A binder at this site on the septation protein SpoVG, from an unclassified Candidatus Omnitrophota bacterium, faces a mixed chemical problem. An N-terminal strand and a C-terminal helix present small and aliphatic side chains, which offer few polar handles, while the acidic residues around them are costly to bury without a partner. The binder was a nanobody of 124 residues. All structures and binding effects described here were computed rather than measured.

Target sequence: MIEVVRLFKCEGEGNIKAYADVQVAGEVIIKGLRVIAGESGLFVGMPANKSKKDGKYYDIVIFQGDSKKILEDAVLTAYKAE

Starting nanobody sequence: EVQLVESGGGLVRAGGSLRLSCAASLRTSVIVILAMGWFRQDPGKEREFVAAIKRFSGRTSYPDSVKGRFTISKDNARNAVYLQMNNLKPEDTAVYYCAVRGYLPLTGESSIYWGQGTQVTVSS

Numbering is sequential along each chain and follows no antibody scheme. Replacements always refer to the binder.

In the starting model, V32 and L34 of CDR1 rested on the target helix, as did Y103, P105 and L106 of CDR3. In CDR2, F56 lay between that helix and the strand, R55 paired with target E3, and K54 and S57 met the target's C-terminal end. This design was the first running best.

## Trial 1

Once L34F+L106N was adopted, the binder was predicted to hold the target far more loosely, and no reliable pose emerged. L34 had rested on target T77 and A81, and L106 on target I70. Phenylalanine may have been too bulky against the helix, or asparagine too polar for an isoleucine partner, but the effects could not be separated.

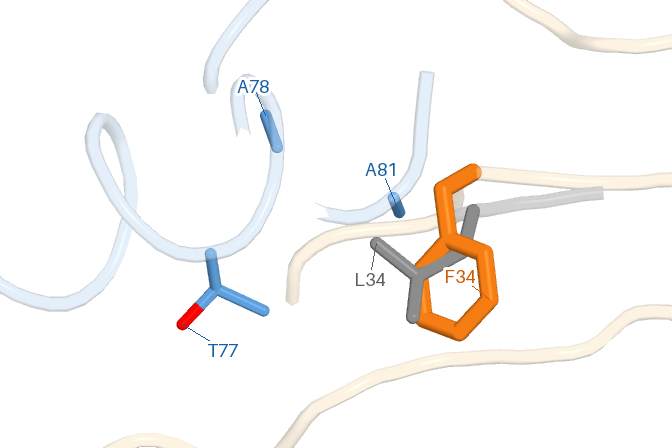
L34F beside target T77, A78 and A81, with the old side chain gray, the new one orange and target residues blue, as in all the close-ups. Dashes in these pictures mark polar contacts in a single prediction; the description keeps to bonds found in a majority of the models.

## Trial 2

The V32P+F56V variant was predicted to associate far less readily than the running best and could not be placed with confidence. F56 had spanned target V4, V5, R6, L7, A78 and E82, a reach that valine is unlikely to match. Proline may also have distorted CDR1 where V32 had touched target A74 and A78.

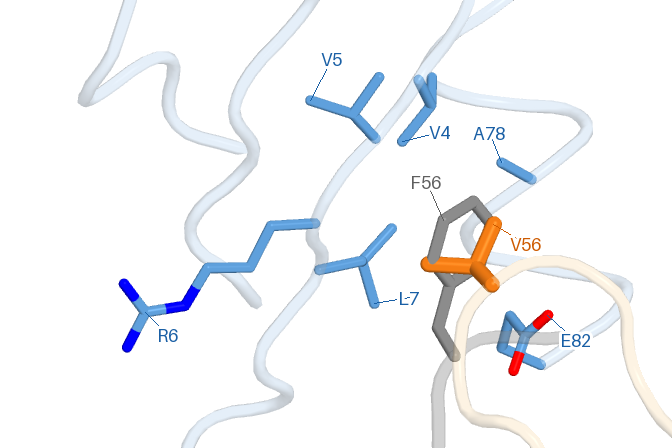
F56V with target V4, V5, R6, L7, A78 and E82.

## Trial 3

As a result of S29L+Y103H, predicted affinity was essentially neither gained nor lost. Histidine preserved the tyrosine's hydrogen bond to target D73 and its packing on D73 and T77, and added a hydrogen bond to T77. Binder P105 also reached target D73, while L29 gave up the serine's marginal contact with target M1. Either polar ring thus seemed acceptable at position 103. The starting design remained the running best.

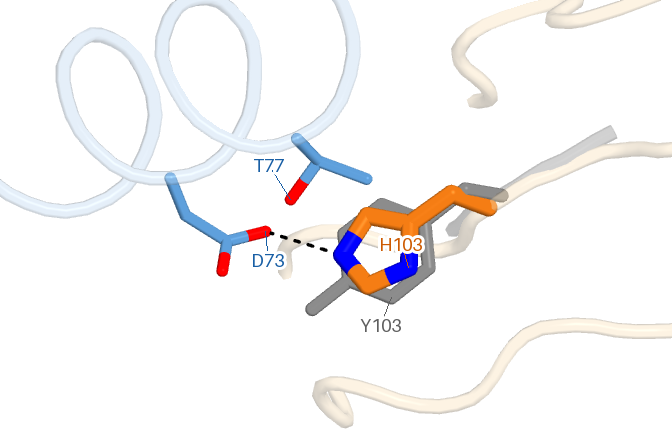
Y103H with target D73 and T77.

## Trial 4

In the model, the F56Y+P105M variant engaged the target more strongly than the running best did. Y56 retained the phenylalanine's contacts and added a hydrogen bond to the backbone of target V4. Where P105 had touched only target A74, the longer, flexible methionine also reached I70, and binder L34 extended onto target A78.

These gains apparently outweighed the loss of V32 packing on target A74, the R55 salt bridge to target E3 and the Y103 hydrogen bond to target D73. Neither replacement could be credited alone, and both were carried forward.

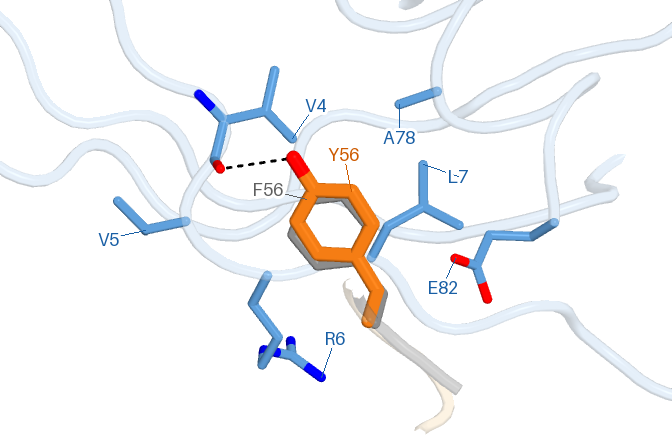
F56Y with target V4, V5, R6, L7, A78 and E82.

## Trial 5

V30S+K54A+Y56F+M105V appeared highly detrimental to predicted binding and left no dependable pose. Alanine could not reproduce the K54 side chain's hydrogen bond to the backbone of target A81 or its packing on E82, and valine was probably too short to bridge target I70 and A74. These seemed likelier causes than the return to F56, which the starting design had accommodated, or the change at V30, which had only grazed target M1.

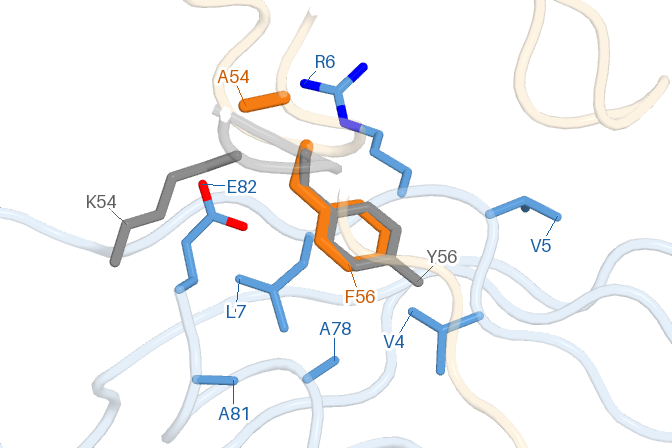
Y56F and K54A with target V4, V5, R6, L7, A78, A81 and E82.

## Trial 6

R55N+Y56V rendered the binder much less sticky toward the target in the prediction, with no settled arrangement of the complex. R55 had by then only brushed target E3 and E82, whereas Y56 had joined the strand to the helix. As in trial 2, the missing ring was the more plausible cause.

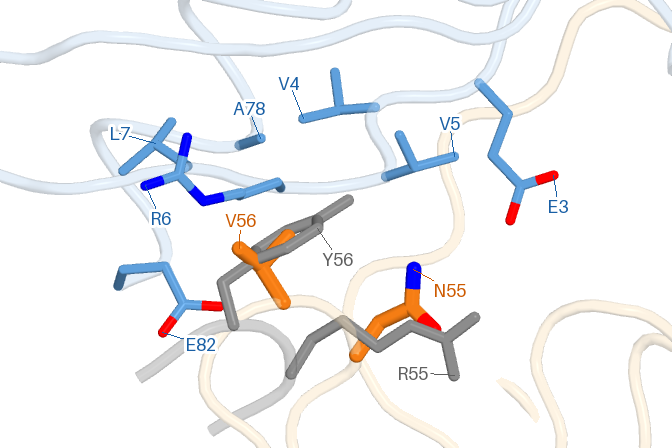
Y56V and R55N with target E3, V4, V5, R6, L7, A78 and E82.

## Trial 7

With L34V+R55Y in place, the binder was expected to bind far more loosely, and its position became uncertain. L34 had covered target T77, A78 and A81, and the shorter, β-branched valine may have fallen short of these small residues. R55 had little direct contact to lose, although an effect of tyrosine there could not be excluded.

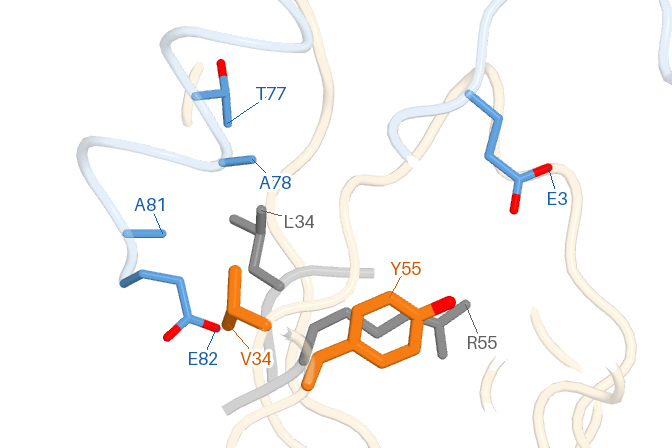
L34V and R55Y with target E3, T77, A78, A81 and E82.

## Trial 8

The L104N+S110D variant was predicted to associate more readily than the running best. Neither CDR3 position touched the target consistently before or after, so the contacts did not explain the gain. An indirect effect on loop shape was possible but unproven. Both replacements entered the running best.

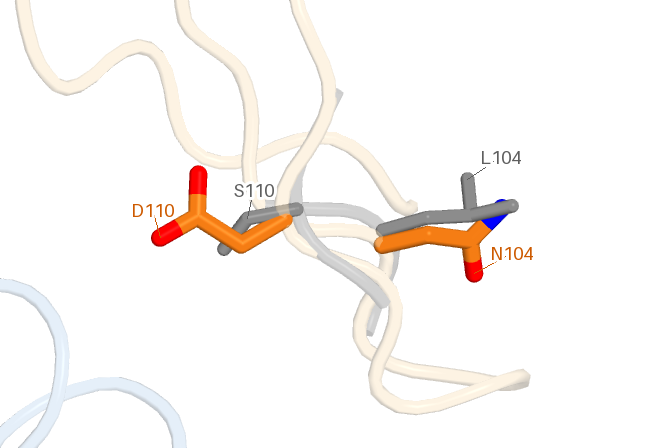
L104N and S110D, with no target residue near enough to be drawn.

## Trial 9

Following S29R+Y56D, much of the computed affinity was lost, and no credible pose was found. S29 had made only glancing contact with target M1 and I2. Aspartate at position 56 removed the ring and would have put a negative charge among aliphatic side chains and near target E82, which probably mattered more.

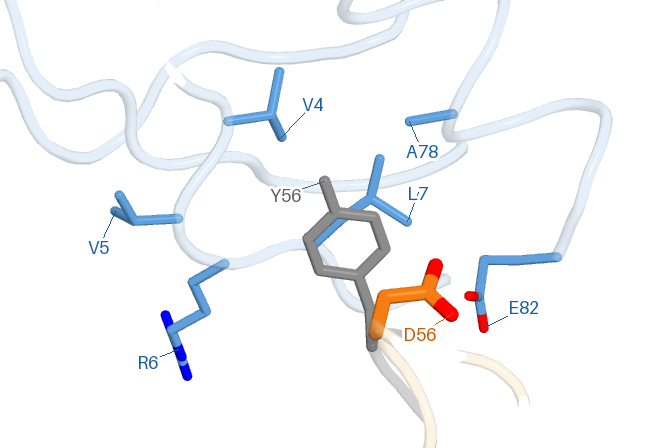
Y56D, overlaid on the earlier design's pose, with target V4, V5, R6, L7, A78 and E82.

## Trial 10

The K54V+R101A+Y103L+M105S variant was modelled as engaging the target far less strongly than the running best did, without a well-defined pose. K54 had hydrogen-bonded to the backbone of target A81 and E82, which a valine side chain cannot do. Y103 had packed on target A74 and T77, and M105 on I70 and A74, so smaller residues probably thinned the coverage of the helix. R101 had only skimmed target A81. No single cause could be assigned.

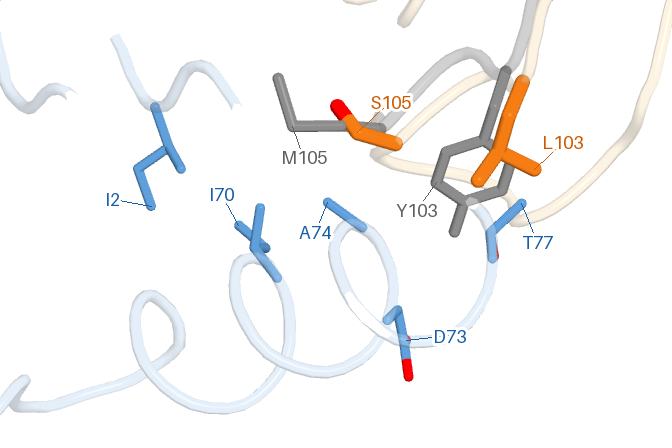
Y103L and M105S, overlaid on the earlier design's pose, with target I2, I70, D73, A74 and T77.

## Trial 11

T28K+I33V+R55Y+Y56F appeared beneficial to predicted binding, and all four replacements were carried forward. Unlike threonine, K28 packed against target E3, where its positive charge may also have helped. V33 stayed clear of the target, like the isoleucine before it, and Y55 touched target E82 as lightly as arginine had.

F56 lost the hydrogen bond to target V4 but kept the packing and the backbone hydrogen bond to E82, suggesting that the ring mattered more than the hydroxyl. Tolerance of Y55 here also pointed toward L34V as the liability in trial 7.

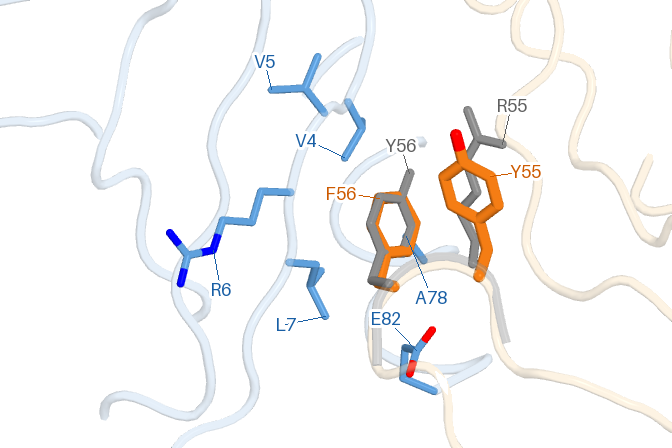
Y56F and R55Y with target V4, V5, R6, L7, A78 and E82.

## Trial 12

K28T+Y55R+M105P+I112D left the binder much less sticky by prediction, although a pose was retained. R55 formed a salt bridge with target E3 and a backbone hydrogen bond to E82, and binder L106 gained contact with target I70. However, T28 no longer reached E3, and P105 kept I70 but lost A74. Binder S29 also left target M1, and both L34 and F56 left target A78.

Position 112 made no lasting contact in either form, though its new charge may have acted indirectly. The restored salt bridge did not rescue the variant, possibly because packing along the helix had loosened.

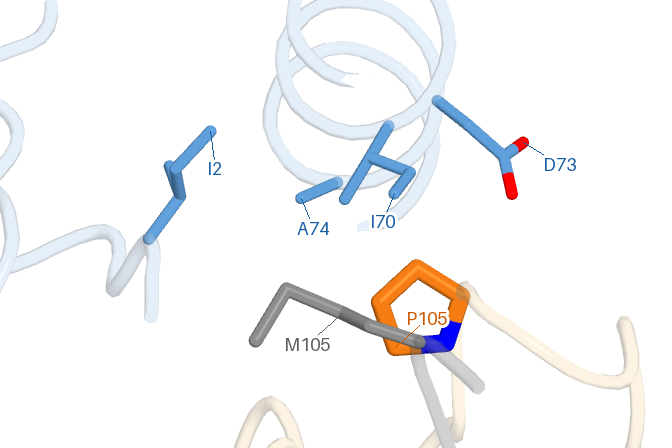
M105P with target I2, I70, D73 and A74.

## Trial 13

After L34V+S57N was introduced, predicted binding became far looser and the complex could not be modelled reliably. Valine again shortened the side chain covering target T77, A78 and A81, consistent with trial 7. S57 had also hydrogen-bonded to target E82 through both backbone and side chain, a geometry that the larger asparagine may have disturbed.

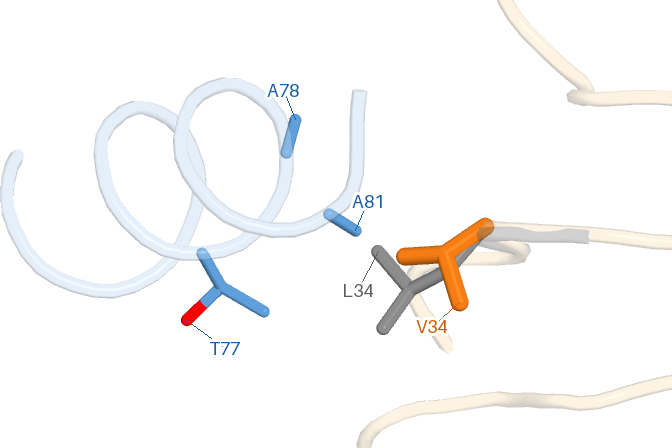
L34V with target T77, A78 and A81.

## Trial 14

The K28N+K54L variant was predicted to associate less readily than the running best, a plain but not severe decline. L54 still packed on target E82 but lost the hydrogen bond to the A81 backbone. N28 did not maintain contact with target E3, and binder S29 moved off target M1. Both lysines had faced acidic residues, so the loss of positive charge may have contributed at either position.

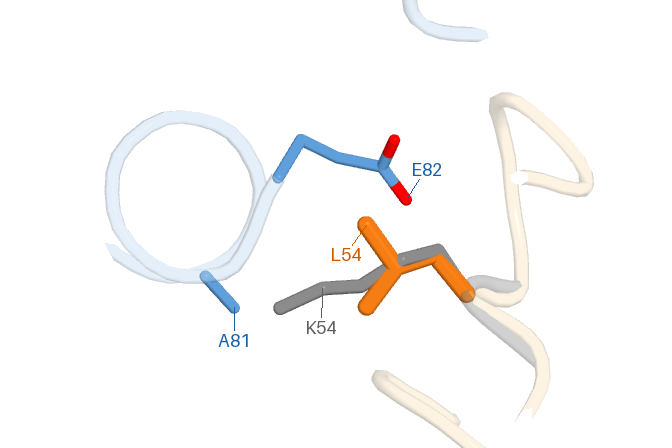
K54L with target A81 and E82.

## Trial 15

F56I+R101I brought a large loss of computed affinity, and no trustworthy pose remained. R101 had been at the fringe of target A81, whereas F56 had been central to the interface. Isoleucine is hydrophobic but lacks a broad, flat face, so the result suggested that hydrophobicity alone was insufficient at position 56, although R101I may have shared responsibility.

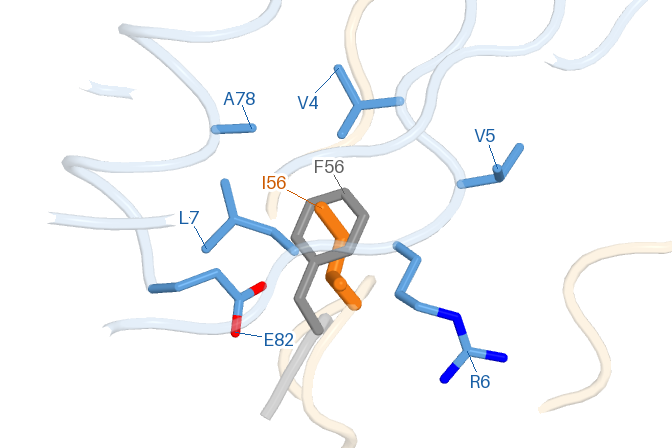
F56I with target V4, V5, R6, L7, A78 and E82.

## Trial 16

The K54Q+F56P variant was expected to engage the target far less strongly than the running best did, and its placement was unresolved. Proline removed the ring, constrained the loop and may have disrupted the backbone hydrogen bond to target E82. Glutamine could in principle still donate a hydrogen bond to target A81, but it lacked the lysine's charge.

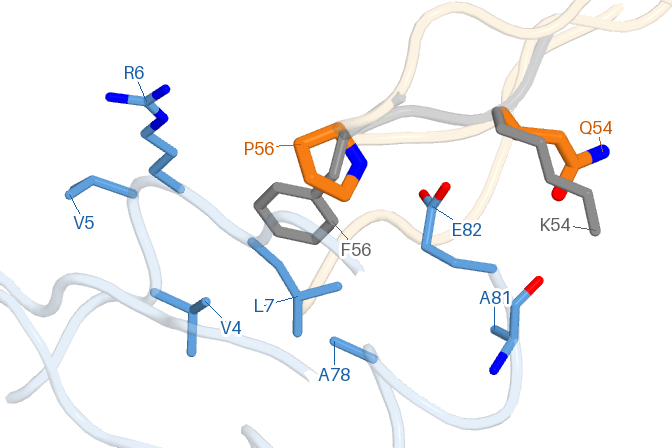
F56P and K54Q, overlaid on the earlier design's pose, with target V4, V5, R6, L7, A78, A81 and E82.

## Final design and site preferences

The best design overall came from trial 11. It differed from the start by T28K+I33V+R55Y+L104N+P105M+S110D, was predicted to bind far better, and had a confidently modelled interface.

Final nanobody sequence: EVQLVESGGGLVRAGGSLRLSCAASLRKSVIVVLAMGWFRQDPGKEREFVAAIKYFSGRTSYPDSVKGRFTISKDNARNAVYLQMNNLKPEDTAVYYCAVRGYNMLTGEDSIYWGQGTQVTVSS

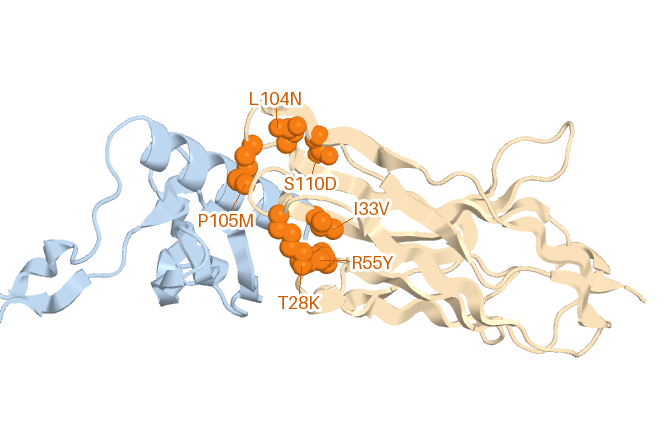
The whole final complex, with the target pale blue, the binder pale orange and side chains that differ from the start as orange spheres.

Because replacements were always made in groups, preferences at single positions remained inferences. The predictions most consistently favored an aromatic ring, phenylalanine or tyrosine, at binder position 56, spanning the target strand from V4 to L7 and reaching A78 and E82. Along the helix, they favored leucine at 34 over target T77, A78 and A81, a polar ring at 103 near D73 and T77, and methionine at 105 across I70 and A74.

At the acidic edges, the predictions favored binder K54 and S57 as hydrogen-bond partners for the target's C-terminal end, and K28 beside target E3. A salt bridge from position 55 was dispensable, and N104 and D110 were favored as a pair for reasons the contacts did not reveal. The changes to avoid, on these predictions, were a non-aromatic residue at 56, valine or phenylalanine at 34, loss of the lysine at 54, and a shorter side chain in place of M105.